Designing a minibinder against a polyketide cyclase

A lone arginine stands out among the leucines, prolines and other nonpolar residues of this site on a polyketide cyclase from Gammaproteobacteria. The binder facing it has 86 residues. Every structure and binding outcome here comes from computation, not experiment.

Target sequence: MPAQMQHSIDIARSPAEVYAFITQPWHWHHWHPSSRSARALVSELAVGDSFDEEIVVQPLAPLPPSLHRETHYQVLAAAPGQHWLCRGQMRDGWLEIRYQLQPSVVGTRLTRTLTFDVGGITRLMMPLLRRRQRLLSPVALSNLKSLLEAG

Starting binder: DNEHRDRVLLAVAAPFFVQLARYAGHDAELLRRYYEGFKRIFFEVQGEDGSISEREFNAALLAAARAEFGERDPELFRLVERVLNN

In silico complex, binder last:
């Protein structure tokens, strides 16, 4: 059964500004602790475009063991300033990231939905993986807010 | 069905503890910190209605450590015994 979690945050920047930044995966490592690096052949990711990301998850953080995954994504939906959806495939699982943006009094209300599932032996670790990502998701959004509002 | 879920969780978790013990090596203070952190995470994931006691948790970790280190690194195994018996 896939894990799913959703978190929201208010960011004092326009929806267009927030959208432009969060849809550039090569910047995710600046704010999301599980993103190590990402690369794409295009500078603006629209429906049908692809990108790759190296994900590093430490399910027992701060304790040492880490899982590394190369993930190949396709963009499934893209409506600038409104929403963006990608689906990534790993050797032993998949994930989807959905961003939804609404104008708000302070600027933008950003909602991020993470859905993922893993198979094989890694599936036995789902409770630890779910716990870790549930802890990290609000931290990542807080980091994103601070980064965008500082610049 | 909590008992089955929790025993599967423990069976998956015990090899991670063996890995943590290997990382700590013969550094007793580091091993103790890893054990305490690992214990905290396990019982957080199991939840308040969990079926695995601390005694059962420690027994499973000791069994995994004995299987891995008992012959190959008896000093490390004895250290694990000390830490878990505190």
């Amino acid at each position: 059964m896939p894990a799913q979690m959703q978190h929201s945050i208010d960011i004092a920047r326009s929806p267009a500004e927030v959208y432009a930044f969060i849809t550039q995966p090569w910047h995710w490592h600046h704010w999301h602790p599980s993103s190590r690096s990402a690369r794409a052949l295009v500078s603006e990711l629209a429906v049908g475009d692809s990108f790759d990301e190296e994900i590093v998850v430490q399910p027992l953080a701060p304790l040492p063991p880490s899982l590394h995954r190369e993930t190949h994504y396709q963009v499934l939906a893209a409506a600038p300033g409104q929403h963006w959806l990608c689906r990534g495939q790993m050797r032993d699982g998949w994930l989807e990231i959905r961003y939804q943006l609404q104008p708000s009094v302070v600027g933008t209300r950003l909602t991020r939905t993470l859905t993922f599932d893993v198979g094989g032996i890694t599936r036995l670790m789902m409770p630890l993986l779910r716990r870790r990502q549930r802890l990290l998701s609000p931290v990542a959004l807080s980091n994103l807010k601070s980064l965008l509002e500082a610049g | 069905d909590n008992e089955h879920r929790d025993r599967v969780l423990l069976a998956v978790a015990a090899p991670f503890f063996v890995q943590l013990a290997r990382y700590a090596g013969h550094d007793a203070e580091l091993l103790r910190r890893y054990y305490e952190g690992f214990k905290r995470i396990f019982f957080e994931v199991q939840g308040e209605d969990g079926s695995i006691s601390e005694r059962e948790f420690n027994a499973a970790l000791l069994a995994a450590a004995r299987a891995e280190f008992g012959e190959r690194d008896p000093e490390l195994f004895r250290l694990v015994e000390r830490v878990l018996n505190n």

The target offers a loop, with L60, A61, L63, P64 and P65, and a helical stretch, with L124, M125, P127, L128 and the arginine, R131. The binder meets them with its first two helices. Substitutions are always in the binder, and each variant is built on and compared with the template, the best design so far.

1. Would L20->Y make the modelled binding better or worse? L20, in the binder's first helix, rests against the target's L63, P64 and P65. The prediction is worse. The variant finds no reliable binding position, perhaps because tyrosine's rigid ring is too large to sit against this loop as leucine does.

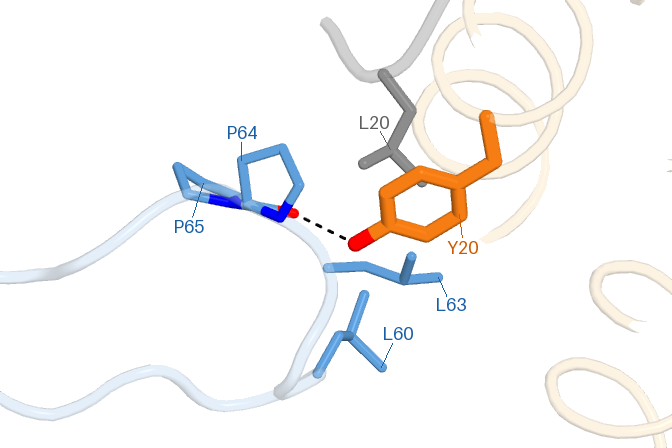
L20->Y beside the target's L60, L63, P64 and P65, with the old side chain gray, the new one orange and target residues blue. These views use one predicted model apiece and draw its polar contacts as dashes; a bond that most other predictions lack is treated as absent in the text.

2. Is predicted binding lower or higher after E44->D/E48->D? E44, in the second helix, forms a salt bridge with the target's R131, while E48 sits in a loop without lasting target contact. Neither: it is essentially the same, and the template stays. D44 keeps the bridge and D48 remains uninvolved, so a shorter acid seems able to reach the arginine.

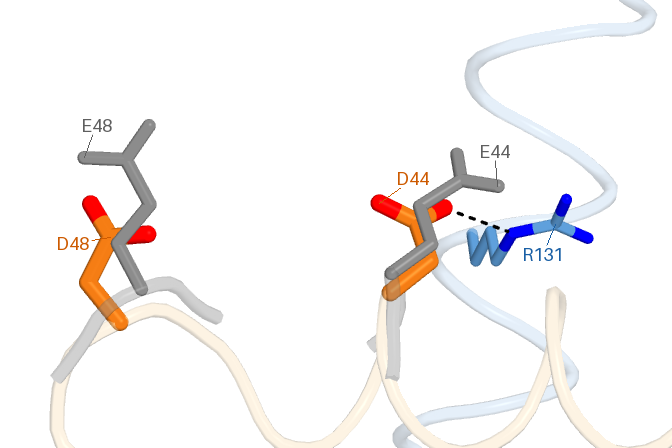
E44->D/E48->D, shown with the target's R131.

3. Does the F16->M variant retain less predicted affinity than the template? F16, in the first helix, spans both parts of the site, touching the target's L60, P65, M125 and L128. No, it holds far more, and becomes the template. M16 touches only L60 and L128, and the binder's L20 lets go of P65. Despite the lost contacts, a slim, flexible chain may settle between the target's loop and helix more comfortably than a ring.

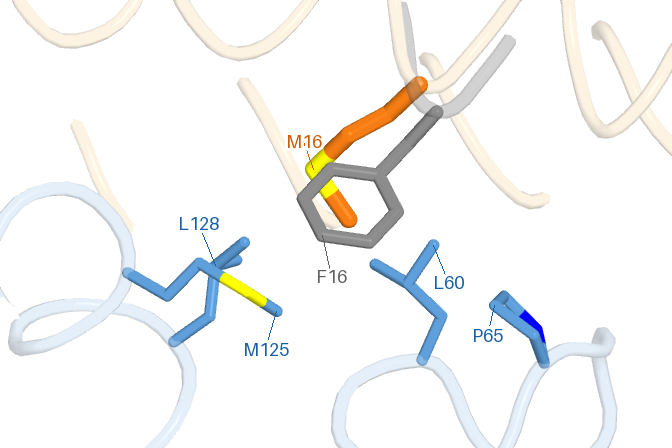
F16->M among the target's L60, P65, M125 and L128.

4. What is the verdict on F38->D? F38, in the second helix, lies against the target's L60. The change is predicted to be strongly detrimental, and the model cannot place the binder with confidence. Aspartate probably removes nonpolar cover from L60 while putting a charge where water is scarce.

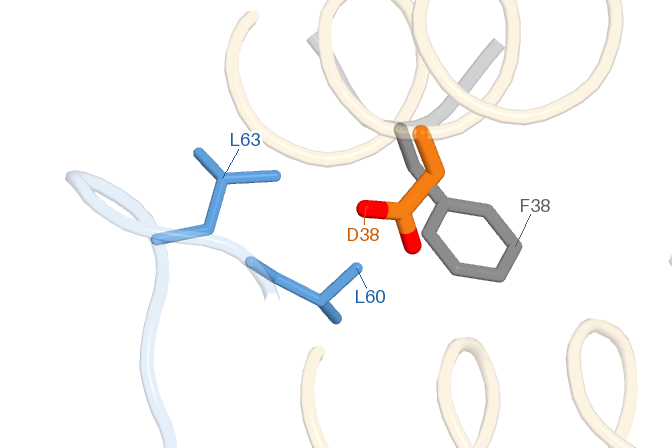
F38->D, laid onto the earlier design's pose, near the target's L60 and L63.

5. Would the binder bind better or worse after I41->V/E44->Q? I41, in the second helix, touches the target's L60 and R131, and E44 pairs with the arginine's charge. Far worse, the model says, and no dependable complex emerges. Valine has less reach, and neutral glutamine cannot form a salt bridge. Either loss, or both, could be responsible.

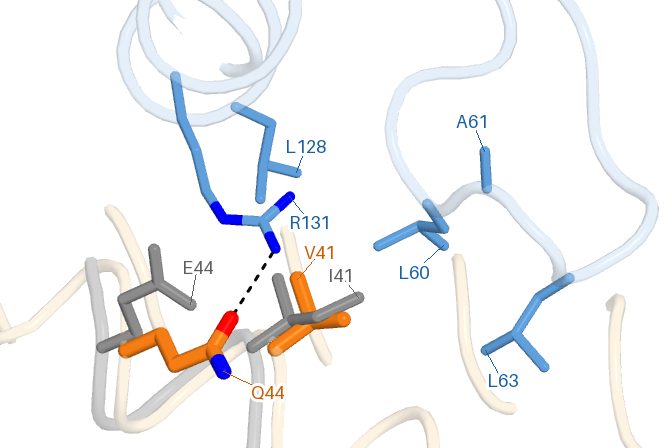
I41->V/E44->Q with the target's L60, A61, L63, L128 and R131.

6. Would Y23->R/E44->D weaken or strengthen the predicted binding? Y23, in the first helix, lies on the target's P64 and P65, and E44 bridges to R131. Binding is predicted to strengthen, and both substitutions enter the template. R23 touches just P64, presumably with its hydrocarbon stem, while D44 preserves the bridge. The neutral result of variant 2 hints that R23 matters more, but neither change is tested alone, and the contacts do not explain the gain.

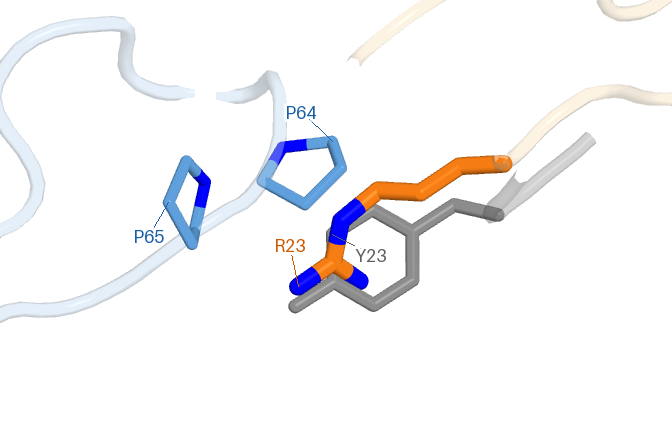
Y23->R against the target's P64 and P65.

7. Is the computed binding lower or higher after V45->I? V45, in the second helix, meets the target's P127 and R131. It comes out about the same, so valine stays. I45 keeps these neighbors and also reaches L128. There appears to be room for an extra carbon here, but little reward for supplying it.

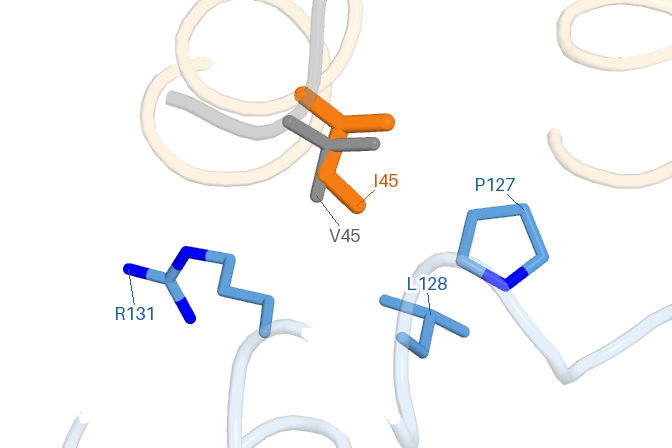
V45->I beside the target's P127, L128 and R131.

8. Does M16->W leave less predicted affinity than the template has? M16 sits against the target's L60 and L128. Yes, it leaves far less. W16 touches L60, P65 and M125 but misses L128. Tryptophan is amply hydrophobic, so the likelier problem is shape: like phenylalanine, it may be too broad and stiff for this space.

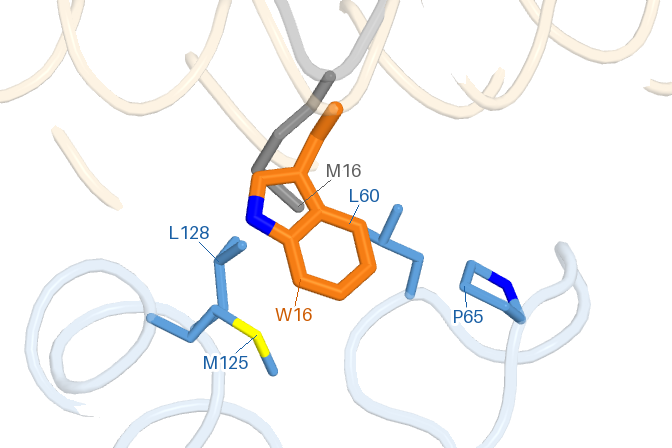
M16->W among the target's L60, P65, M125 and L128.

9. How does the model judge L20->M? L20 now contacts the target's L63 and P64. It rates the substitution as very detrimental. M20 adds L60 and P65 to those neighbors, but across the site the binder's D44 no longer packs against R131. The longer chain may nudge the binder out of position, a reminder that touching more of the target need not mean fitting it better.

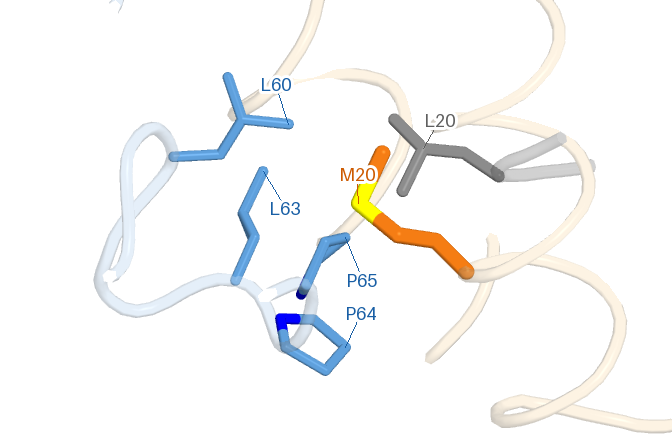
L20->M with the target's L60, L63, P64 and P65.

10. Should we expect better or worse binding after V12->I/L20->I? In the first helix, V12 touches the target's L124, and L20 touches L63 and P64. Much worse, by the prediction. I12 still meets L124, whereas I20 keeps L63 but trades P64 for L60. Isoleucine branches closer to the backbone than leucine, which may spoil the fit to the loop, though the effect of I12 cannot be separated out.

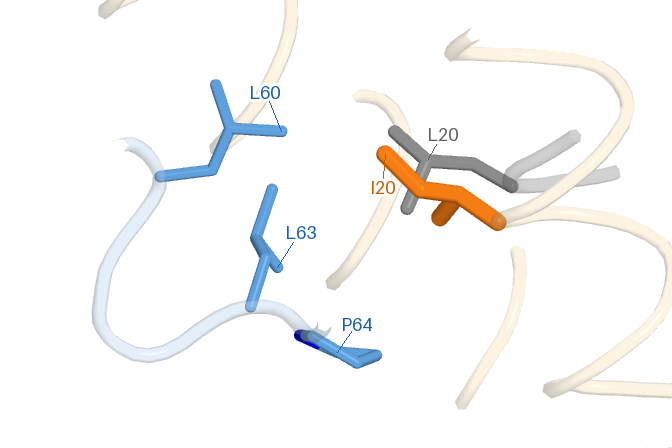
L20->I near the target's L60, L63 and P64.

11. Would L20->W make this a worse binder or a better one? The leucine being replaced nestles against the target's L63 and P64. The modelled result is far worse, with no trustworthy placement on the target. As with tyrosine, a large ring probably demands more room than the loop allows.

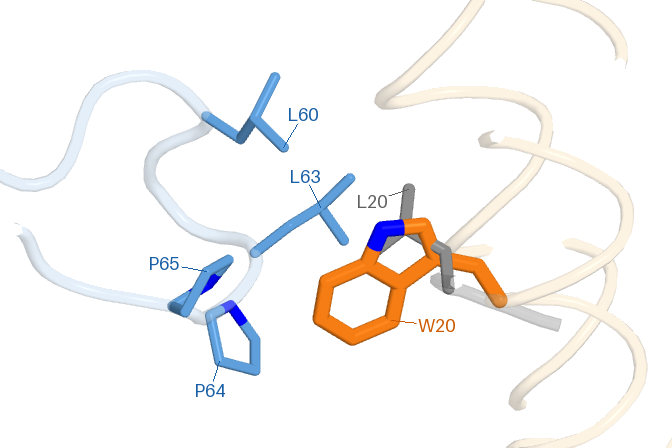
L20->W beside the target's L60, L63, P64 and P65.

12. Does predicted binding fall or rise after M16->K/V45->Q? M16 contacts the target's L60 and L128, and V45 contacts P127 and R131. It falls sharply, and the model settles on no convincing arrangement. Lysine is slim like methionine but brings a charge among leucines, and glutamine puts a polar amide beside P127. Both are plausible liabilities, and this variant cannot divide the blame.

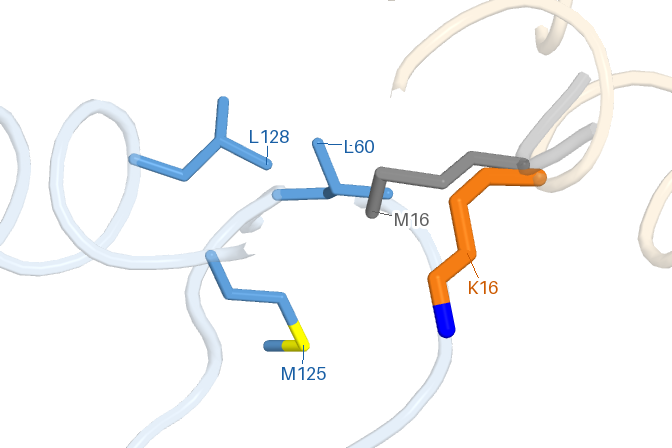
M16->K, laid onto the earlier design's pose, with the target's L60, M125 and L128.

13. Does the A13->M variant keep less predicted affinity than the template? A13, in the first helix, has no consistent contact with the target. No, it has more, and takes over as the template. M13 reaches the target's L128, probably covering nonpolar surface that alanine is too short to touch. Nearby, the binder's L9 loses contact with P127, and M16 now lies against M125 and L128.

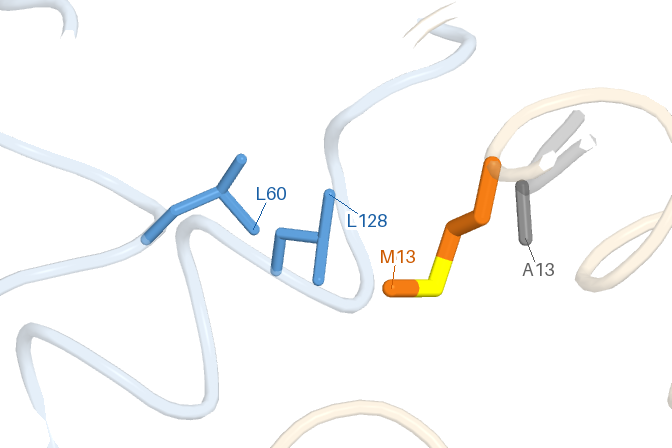
A13->M near the target's L60 and L128.

14. What is the verdict on G37->A? G37, in the second helix, only grazes the target's L63. The predicted effect is neutral, and glycine is kept. A37 does make proper contact with L63, and alanine generally suits a helix, but a methyl group apparently adds too little here to matter.

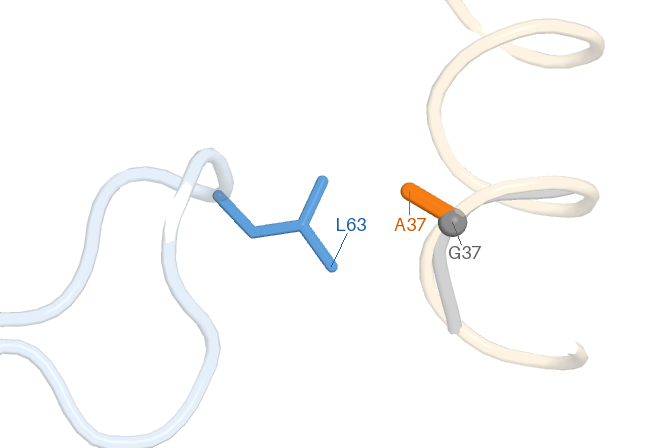
G37->A next to the target's L63.

15. Would the binder do better or worse after M16->F? M16 touches the target's M125 and L128, and the substitution restores the starting residue. The model expects it to do far worse. F16 contacts L60, P65 and M125, but not L128. This mirrors variant 3, suggesting that the preference for methionine over a ring survives the other changes to the template.

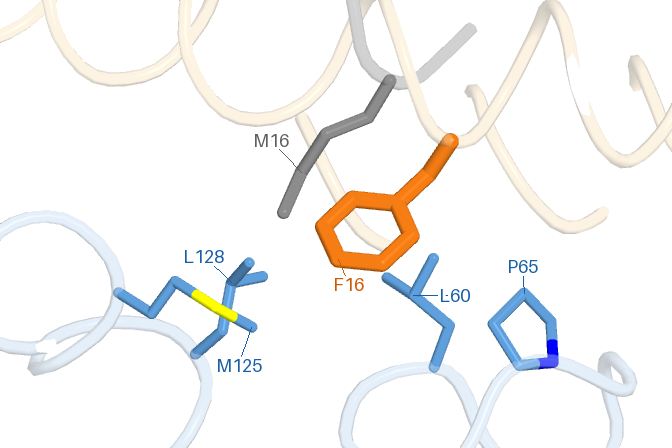
M16->F among the target's L60, P65, M125 and L128.

16. Would M16->F/L20->Y make the predicted binding worse or better? M16 rests on the target's M125 and L128, and L20 on L63 and P64. Much worse. F16 again meets L60, P65 and M125, while Y20 keeps L63 and P64 and hydrogen-bonds to the backbone of P64. The binder's L9 gains contact with L128, but its R23 and Y34 both lose P64. Each substitution has already fared poorly alone, and the new hydrogen bond does not rescue the pair, possibly because the rings crowd the loop.

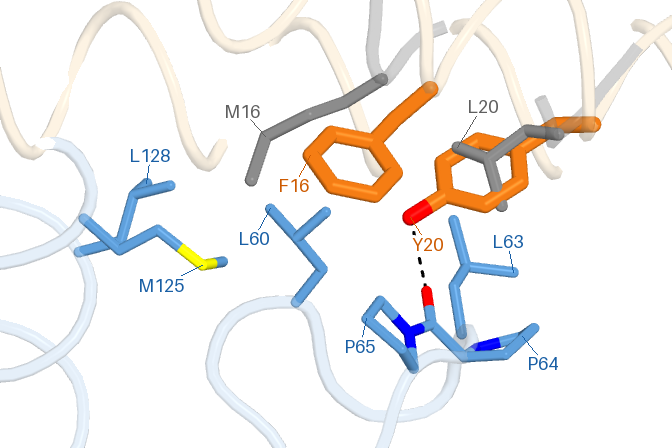
M16->F/L20->Y with the target's L60, L63, P64, P65, M125 and L128.

The best design overall is variant 13, carrying A13->M/F16->M/Y23->R/E44->D. It is predicted to bind far better than the starting design, and its interface is modelled with confidence.

Final binder: DNEHRDRVLLAVMAPMFVQLARRAGHDAELLRRYYEGFKRIFFDVQGEDGSISEREFNAALLAAARAEFGERDPELFRLVERVLNN

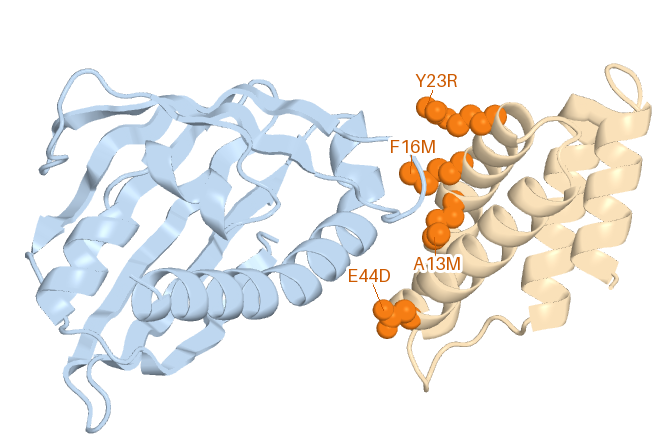
The whole final complex, with the target pale blue, the binder pale orange and side chains that differ from the start as orange spheres.

What does this target want? The predictions favor well-fitted nonpolar side chains, with an acid beside the arginine. On the binder's first helix, that means flexible methionines at 13 and 16, both reaching the target's L128, and leucine at 20 against L63 and P64. V12 covers the target's L124. Arginine at 23, beside P64, is favored together with aspartate at 44.

On the second helix, Y34 meets the target's L63 and P64, F38 covers L60, and I41 spans L60 and R131. Either glutamate or aspartate at 44 can pair with R131. Valine and isoleucine do about equally well at 45, as do glycine and alanine at 37.

The predictions argue against aromatic rings at 16 or 20, methionine at 20 and aspartate at 38. The pairs I41->V/E44->Q, V12->I/L20->I and M16->K/V45->Q are also disfavored, although their individual parts remain untested. On this surface, the models appear to reward the right shape more than additional contact.